# Mutations in a nanobody designed against an actinomycete site-specific integrase

The target was a site-specific integrase from Actinomycetes, possibly a single domain of it.

Target sequence: MTSLAPIMQGFFTERLTGRRASRHTVAAYRDTFRLLLHYTQTELGHPPAALDLADIDADLVGGFLDHLQAGRNNSIATRNARLAAIHSLFGYAALRCPEHALLIQRVLAIPKSAAMSPTCAS

Starting nanobody, numbered sequentially along the chain: QVQLQESGGGLVQAGGSLRLSCTTSGFTSDLYLLSWFRQAPGEEREFVGRIWLKDDFTRYADSVKGRFTISRDNAKNTFYLQMNSLKTEDTAVYYCAAKDKFTGLDYWGQGTQVTVSS

The two are predicted to dock like this:
Amino acid sequence: MTSLAPIMQGFFTERLTGRRASRHTVAAYRDTFRLLLHYTQTELGHPPAALDLADIDADLVGGFLDHLQAGRNNSIATRNARLAAIHSLFGYAALRCPEHALLIQRVLAIPKSAAMSPTCAS
Amino acid sequence: QVQLQESGGGLVQAGGSLRLSCTTSGFTSDLYLLSWFRQAPGEEREFVGRIWLKDDFTRYADSVKGRFTISRDNAKNTFYLQMNSLKTEDTAVYYCAAKDKFTGLDYWGQGTQVTVSS
Repeated sequence: MTSLAPIMQGFFTERLTGRRASRHTVAAYRDTFRLLLHYTQTELGHPPAALDLADIDADLVGGFLDHLQAGRNNSIATRNARLAAIHSLFGYAALRCPEHALLIQRVLAIPKSAAMSPTCAS
Repeated sequence: QVQLQESGGGLVQAGGSLRLSCTTSGFTSDLYLLSWFRQAPGEEREFVGRIWLKDDFTRYADSVKGRFTISRDNAKNTFYLQMNSLKTEDTAVYYCAAKDKFTGLDYWGQGTQVTVSS
């Protein structure tokens, strides 16, 4: 079993630090993961400290993004930014946890949503 | 190949008890969690409860909390749903489903009928 918390901690301390991510990017990613953990706890009921990487599968991530778009009026751009944060975490997880390759590939395969023309959208 | 087989369903009077079994075969240590769902005719499939295999943590739907209990017997690769204080509303086909920890794929059993008469 691969615990989620150490993977997330290593992501911030190793991946984002090594890429010299801006403070705004780090804050945006922390916000996305806080929301994701809350959604996961609500959907699954398992305590966040006991979550494993396997709890965050493609179906859960898709449901999370849909939930935020519908429930919090996230724009397509915000949805895609949150997906980008999740893709970045799972790209890091692929290096740490090669035994989970198929689970990770399915999350990475979630596509960005296409933006609608501003003149068509109100 | 991963296979799940439910058994133990039947007819029971309201207020009675029944224990369902879900026997797993075709894999050993790759299961991550096991869930029970149920479906009454004309309705969507409804979550009943689940168990995480790493720590035996359980969660139940509000409608069955306090009446249903999930347990397992590792020696038999079998999971149980103990259903107590049954109500006519519990009538449904009950399914077990398991998730593989490496692939994230869900596997489903064929279901077992539970009928609660008044």

Nothing was measured in an assay: all structures and effects on binding are a model's predictions.

## F57M

In the starting design, which was the first parent, F57 in CDR2 lay against the target loop of G45, H46 and P47. The F57M candidate scored below the parent. It could not be placed reliably on the target, so its contacts were unknown. A flexible methionine may cover this loop less well than a flat ring.

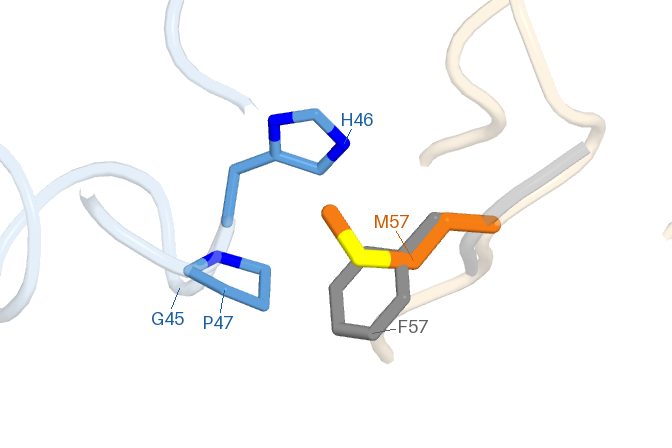
F57M overlaid on the parent's pose near target G45, H46 and P47, with the old side chain gray, the new one orange and target residues blue. Dashes in these pictures mark polar contacts in a single prediction; some don't hold up in repeat predictions, and the text doesn't count them.

## F57R

The same ring, resting on target G45, H46 and P47, was next replaced by arginine. The calculation disfavored the mutation. No dependable binding geometry emerged. Since both a neutral and a charged chain fell short, loss of the ring was the simplest inference.

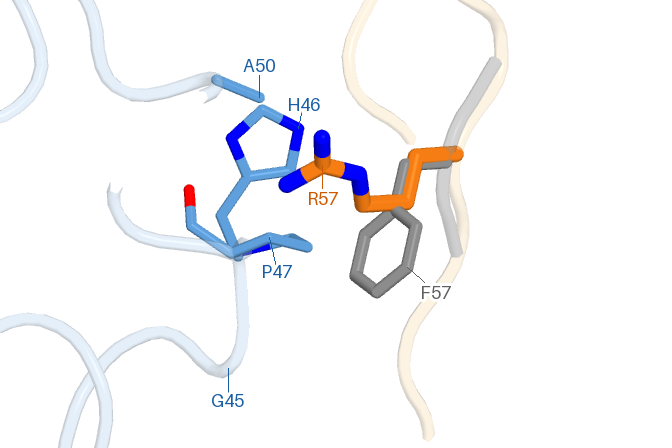
F57R superimposed on the parent's pose, with target G45, H46, P47 and A50.

## D55N

Binder D55 in CDR2, hydrogen-bonded to target H46, became asparagine. This candidate scored below the parent. Its placement was uncertain. Asparagine is similar in size and can still form hydrogen bonds, so the negative charge may have mattered beside the histidine.

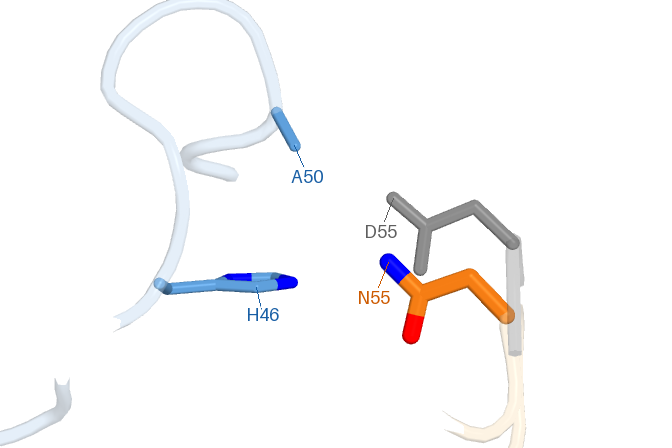
Binder mutation D55N beside target H46 and A50.

## R59W

Tryptophan replaced R59, a CDR2 residue in contact with target L44 and G45. The mutation was disfavored. The model did not settle on a complex; possibly a rigid indole fitted the end of this target helix less readily than a flexible, polar arginine.

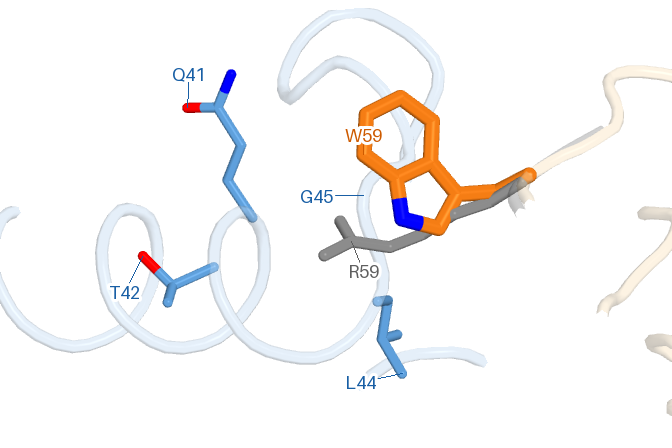
R59W overlaid on the parent's pose, with target Q41, T42, L44 and G45.

## W52R

W52 in CDR2 leaned on target L44 and H46 and hydrogen-bonded to target D55. With arginine there, the candidate scored below the parent. Its orientation was unresolved. Arginine could in principle pair with the aspartate, but probably could not replace the indole's broad nonpolar face.

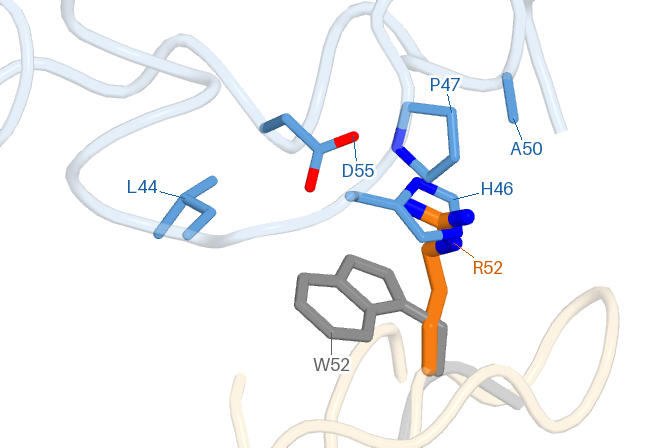
W52R laid onto the parent's pose among target L44, H46, P47, A50 and D55.

## K99R

K99 in CDR3, which formed a salt bridge with target D57, was exchanged for arginine. The calculation disfavored this change, although the charge was kept. No trustworthy structure was available to explain why, but the larger guanidinium group may have been harder to accommodate.

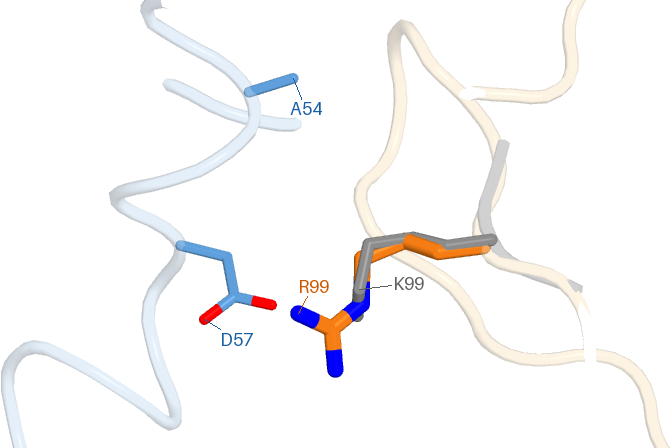
K99R superimposed on the parent's pose near target A54 and D57.

## L33Y

L33 in CDR1 had no consistent contact with the target. The L33Y candidate scored above the parent and took its place. The tyrosine only grazed target D55, while binder R59 gained a hydrogen bond to the backbone of target T42. So light a contact hardly explained the result; the larger ring may have helped seat neighboring CDR2.

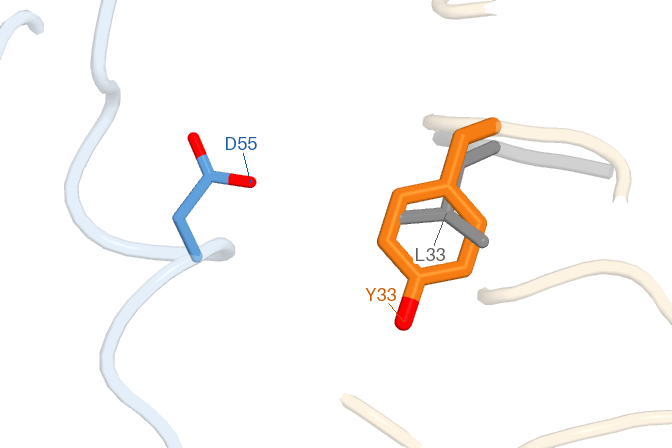
L33Y next to target D55.

## Y32N

Y32 in CDR1 lay against target D52, A54 and D55 and hydrogen-bonded to the last of these. Its mutation to asparagine was favored and was carried forward with L33Y.

N32 kept a hydrogen bond to target D55 and added one to the backbone of target A54. Elsewhere, binder R50 gained a hydrogen bond to the target L44 backbone and binder K99 a salt bridge with target D59, while binder F57 lost contact with target G45. The compact amide probably suited this polar patch and let the surrounding loops settle closer.

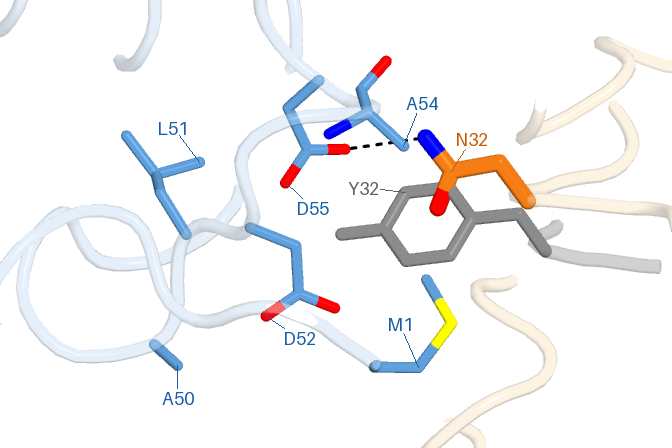
Y32N with target M1, A50, L51, D52, A54 and D55.

## F57Y

Binder F57, now resting on target H46 and P47, was changed to tyrosine. The candidate scored about level with the parent, which was retained. Y57 met the same residues. Together with the methionine and arginine results, this suggested that the aromatic ring mattered against the histidine and proline, while a hydroxyl added little.

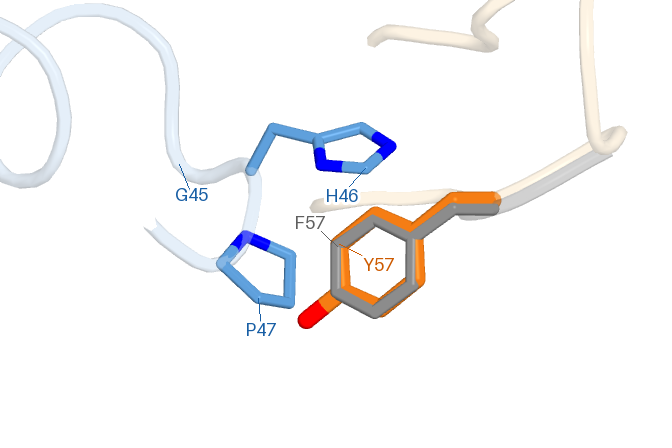
F57Y beside target G45, H46 and P47.

## F102Y

F102 in CDR3 contacted target E99 and H100, and its backbone hydrogen-bonded to that of target L103. Tyrosine was neither favored nor disfavored and was not adopted. It preserved these interactions, although binder R59 lost its bond to the target T42 backbone. The tolerance seemed reasonable, since the ring remained and a main-chain bond needs no particular side chain.

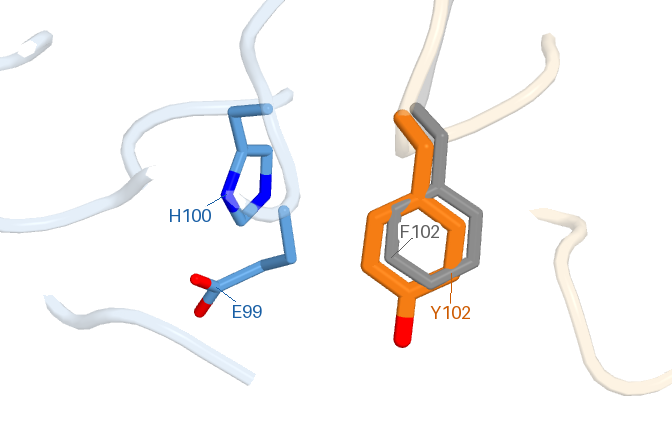
F102Y with target E99 and H100.

## N32G

Glycine replaced binder N32, removing the amide that bonded to target D55 and the backbone of target A54. The candidate scored below the parent.

G32 made no lasting contact. The hydrogen bond from binder W52 to target D55 also disappeared, as did the salt bridge from binder K99 to target D59, and the binder F102 backbone switched from target L103 to H100. The advantage of asparagine over tyrosine thus seemed to involve well-placed hydrogen bonds as well as smaller size.

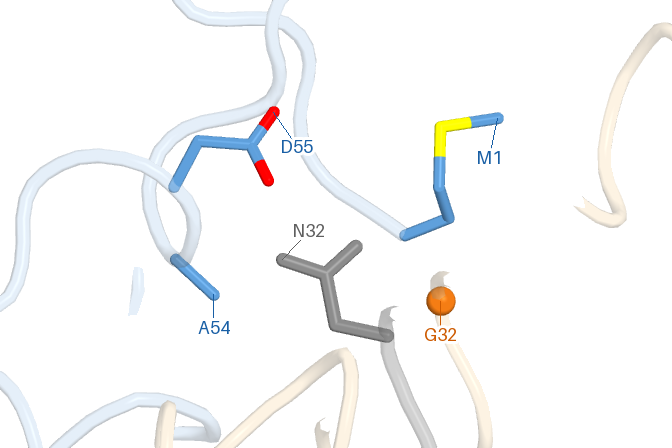
N32G near target M1, A54 and D55.

## W52Y

Binder W52, which touched target L44 and H46 and hydrogen-bonded to target D55, was mutated to tyrosine. The calculation strongly disfavored this candidate.

Y52 reached only target L44, and the interface rearranged. Binder F57 traded target P47 for L44, binder R50 lost its bond to the target L44 backbone, and binder K54 no longer lay against target D52. A new hydrogen bond from binder Y33 to target D57 and a salt bridge from binder K54 to target D55 did not compensate. As arginine had also been disfavored, the indole's particular shape and NH group appeared to hold CDR2 in register.

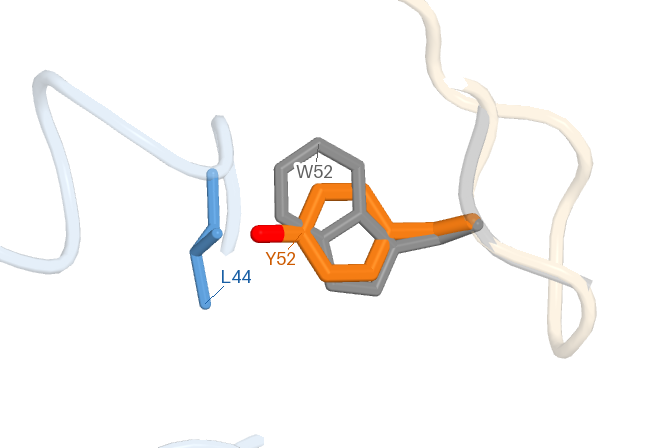
W52Y beside target L44, with the parent laid onto the candidate's pose.

## G104E

G104 in CDR3 brushed target D57, D59 and L103. With glutamate in its place, the candidate scored far below the parent. The model found no convincing way to dock it. A side chain here probably crowded the interface and brought negative charge toward the target's aspartates; glycine may also have been needed for the loop's shape.

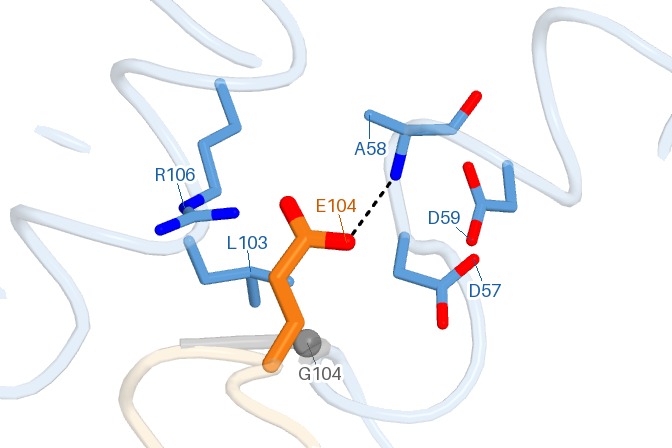
G104E among target D57, A58, D59, L103 and R106.

## L53I

L53 in CDR2, which made no persistent target contact, became isoleucine. The candidate scored about the same as the parent and was not carried forward. I53 did not engage the target either, so exchanging these similar hydrophobic residues presumably left the interface undisturbed.

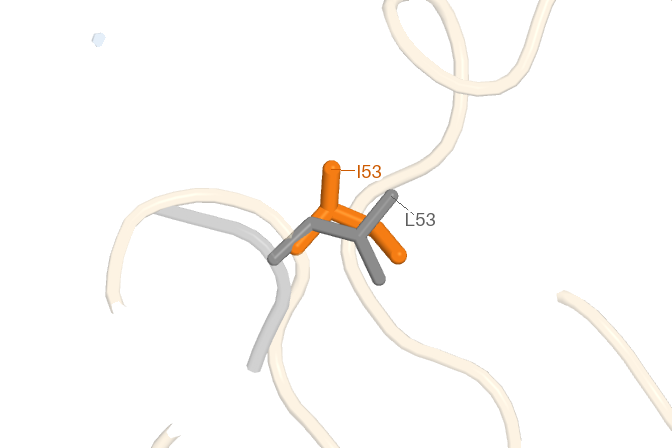
L53I, with no target residue near enough to be drawn.

## D106G

D106 in CDR3 sat close to target D59, another negative charge. The D106G candidate was favored by the calculation and became the parent, retaining Y32N and L33Y.

G106 had no stable contact with the target. Binder R59 gained a hydrogen bond to the backbone of target G45, giving up its bonds to the target T42 and E43 backbones and its contact with target L44. Relief of charge repulsion was the likeliest benefit, although added loop flexibility could have contributed.

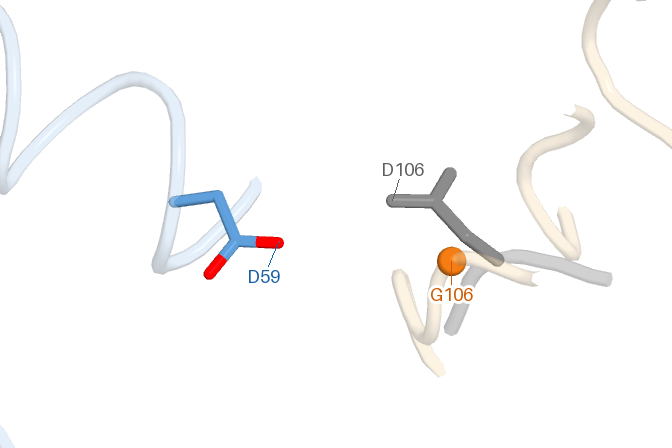
D106G near target D59.

## Y33L

Binder Y33, which in this parent rested against target L44, was returned to leucine. The reversion scored far below the parent.

L33 only skimmed target D55. Binder R50 lost its bond to the target L44 backbone, and target G45 lost both its contact with binder W52 and its hydrogen bond from binder R59. New contacts of binder F57 with target G45 and binder L105 with target L102 did not offset this. The pattern supported the idea that tyrosine helped organize CDR2 around the end of the target helix.

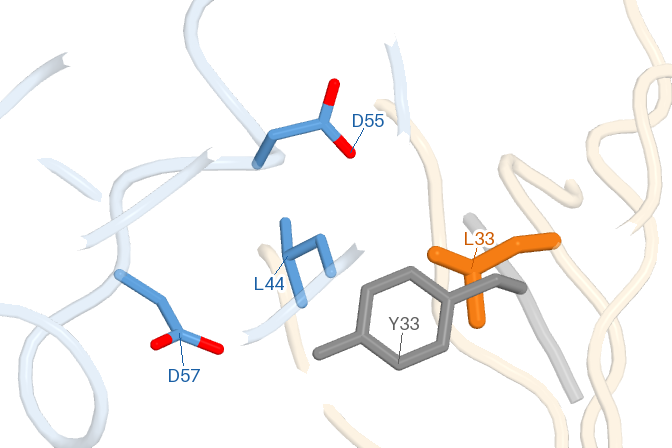
Y33L with target L44, D55 and D57.

## R50A

R50 in CDR2 lay along target L44 and hydrogen-bonded to the backbones of target E43 and L44. Truncation to alanine was heavily disfavored. No reliable complex was obtained. Arginine can donate hydrogen bonds to the exposed carbonyls at a helix end, and a methyl group cannot, so the mutation probably removed an anchor.

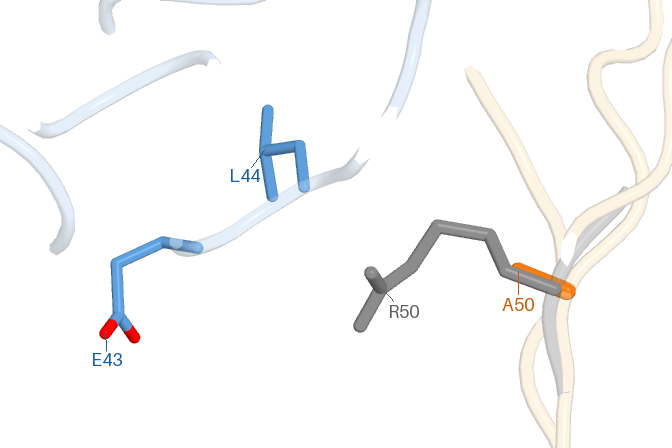
R50A overlaid on the parent's pose beside target E43 and L44.

## G104E in the D106G parent

Glutamate was introduced at binder G104 again, now without the nearby binder D106. The glycine was still in faint contact with target D57, D59 and L103. This candidate scored far below the parent. Its position on the target again remained undefined, suggesting that the difficulty lay with glutamate at this site rather than with repulsion from binder D106.

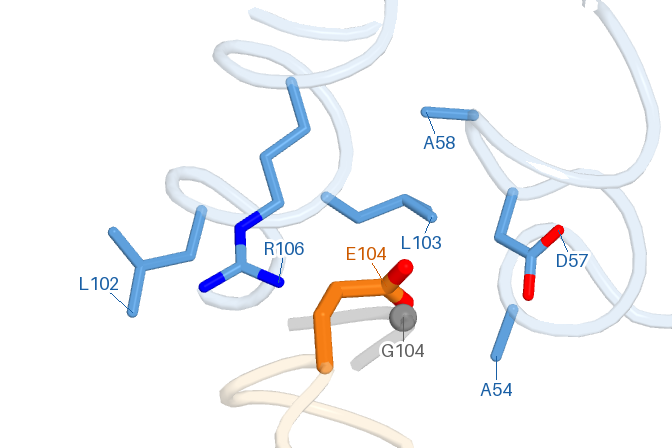
G104E with target A54, D57, A58, L102, L103 and R106.

## L105F

L105 in CDR3, in contact with target R106, was replaced by phenylalanine. The calculation showed no clear preference, and the parent was kept. F105 also lay against target R106, while binder R59 lost its bond to the target G45 backbone. Either hydrophobic side chain apparently served against the arginine.

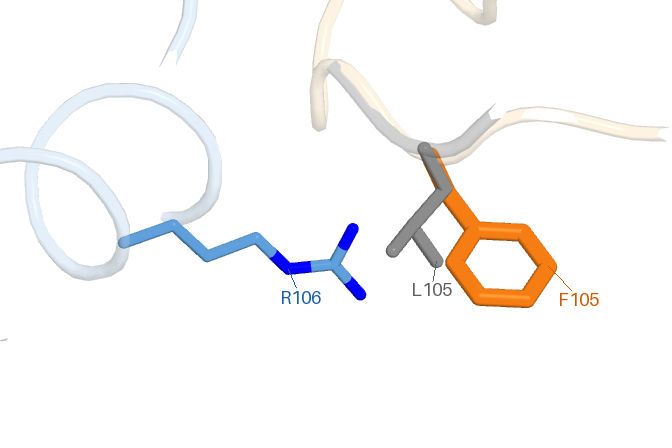
L105F beside target R106.

## Y32N+L33Y+D106G

The best design carried Y32N+L33Y+D106G and scored far above the starting nanobody. Its interface was predicted with moderate confidence.

Final sequence: QVQLQESGGGLVQAGGSLRLSCTTSGFTSDLNYLSWFRQAPGEEREFVGRIWLKDDFTRYADSVKGRFTISRDNAKNTFYLQMNSLKTEDTAVYYCAAKDKFTGLGYWGQGTQVTVSS

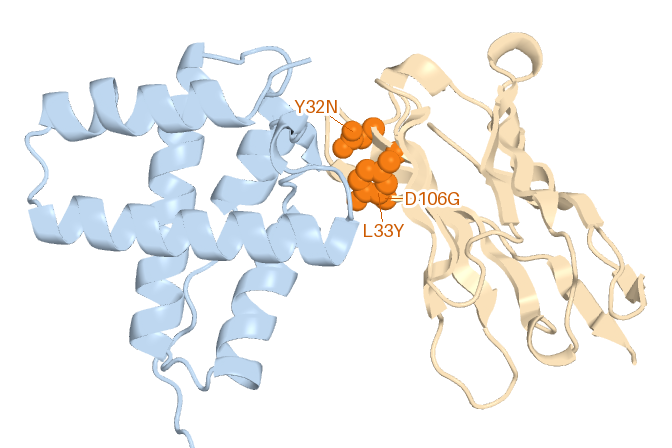
The final complex, with the target pale blue, the binder pale orange and the side chains that differ from the start as orange spheres.

The predictions favored a binder that gripped the helix end and loop from target E43 to P47 with aromatic rings and arginines. On the binder, this meant tryptophan at 52, phenylalanine or tyrosine at 57 and tyrosine at 33, with R50 and R59 bonding to the target backbone. Aspartate was preferred to asparagine at binder 55, opposite target H46.

Along the target's acidic stretch, the predictions favored hydrogen-bond donors and positive charge. Binder 32 did best as a short amide reaching target A54 and D55, and binder 99 as a lysine, which paired with target D57 and D59. Binder K54 paired with target D52, though it was never varied. In CDR3, glycine was preferred to the acidic residue tried at each of 104 and 106, whereas 102 accepted phenylalanine or tyrosine and 105 leucine or phenylalanine.

The changes to avoid, by these predictions, were negative charge near target D57 and D59, loss of the rings at binder 33 and 57, and removal of the polar side chains at binder 32 and 50. Tryptophan at binder 59 was also disfavored, as were even conservative replacements of binder W52, D55 and K99.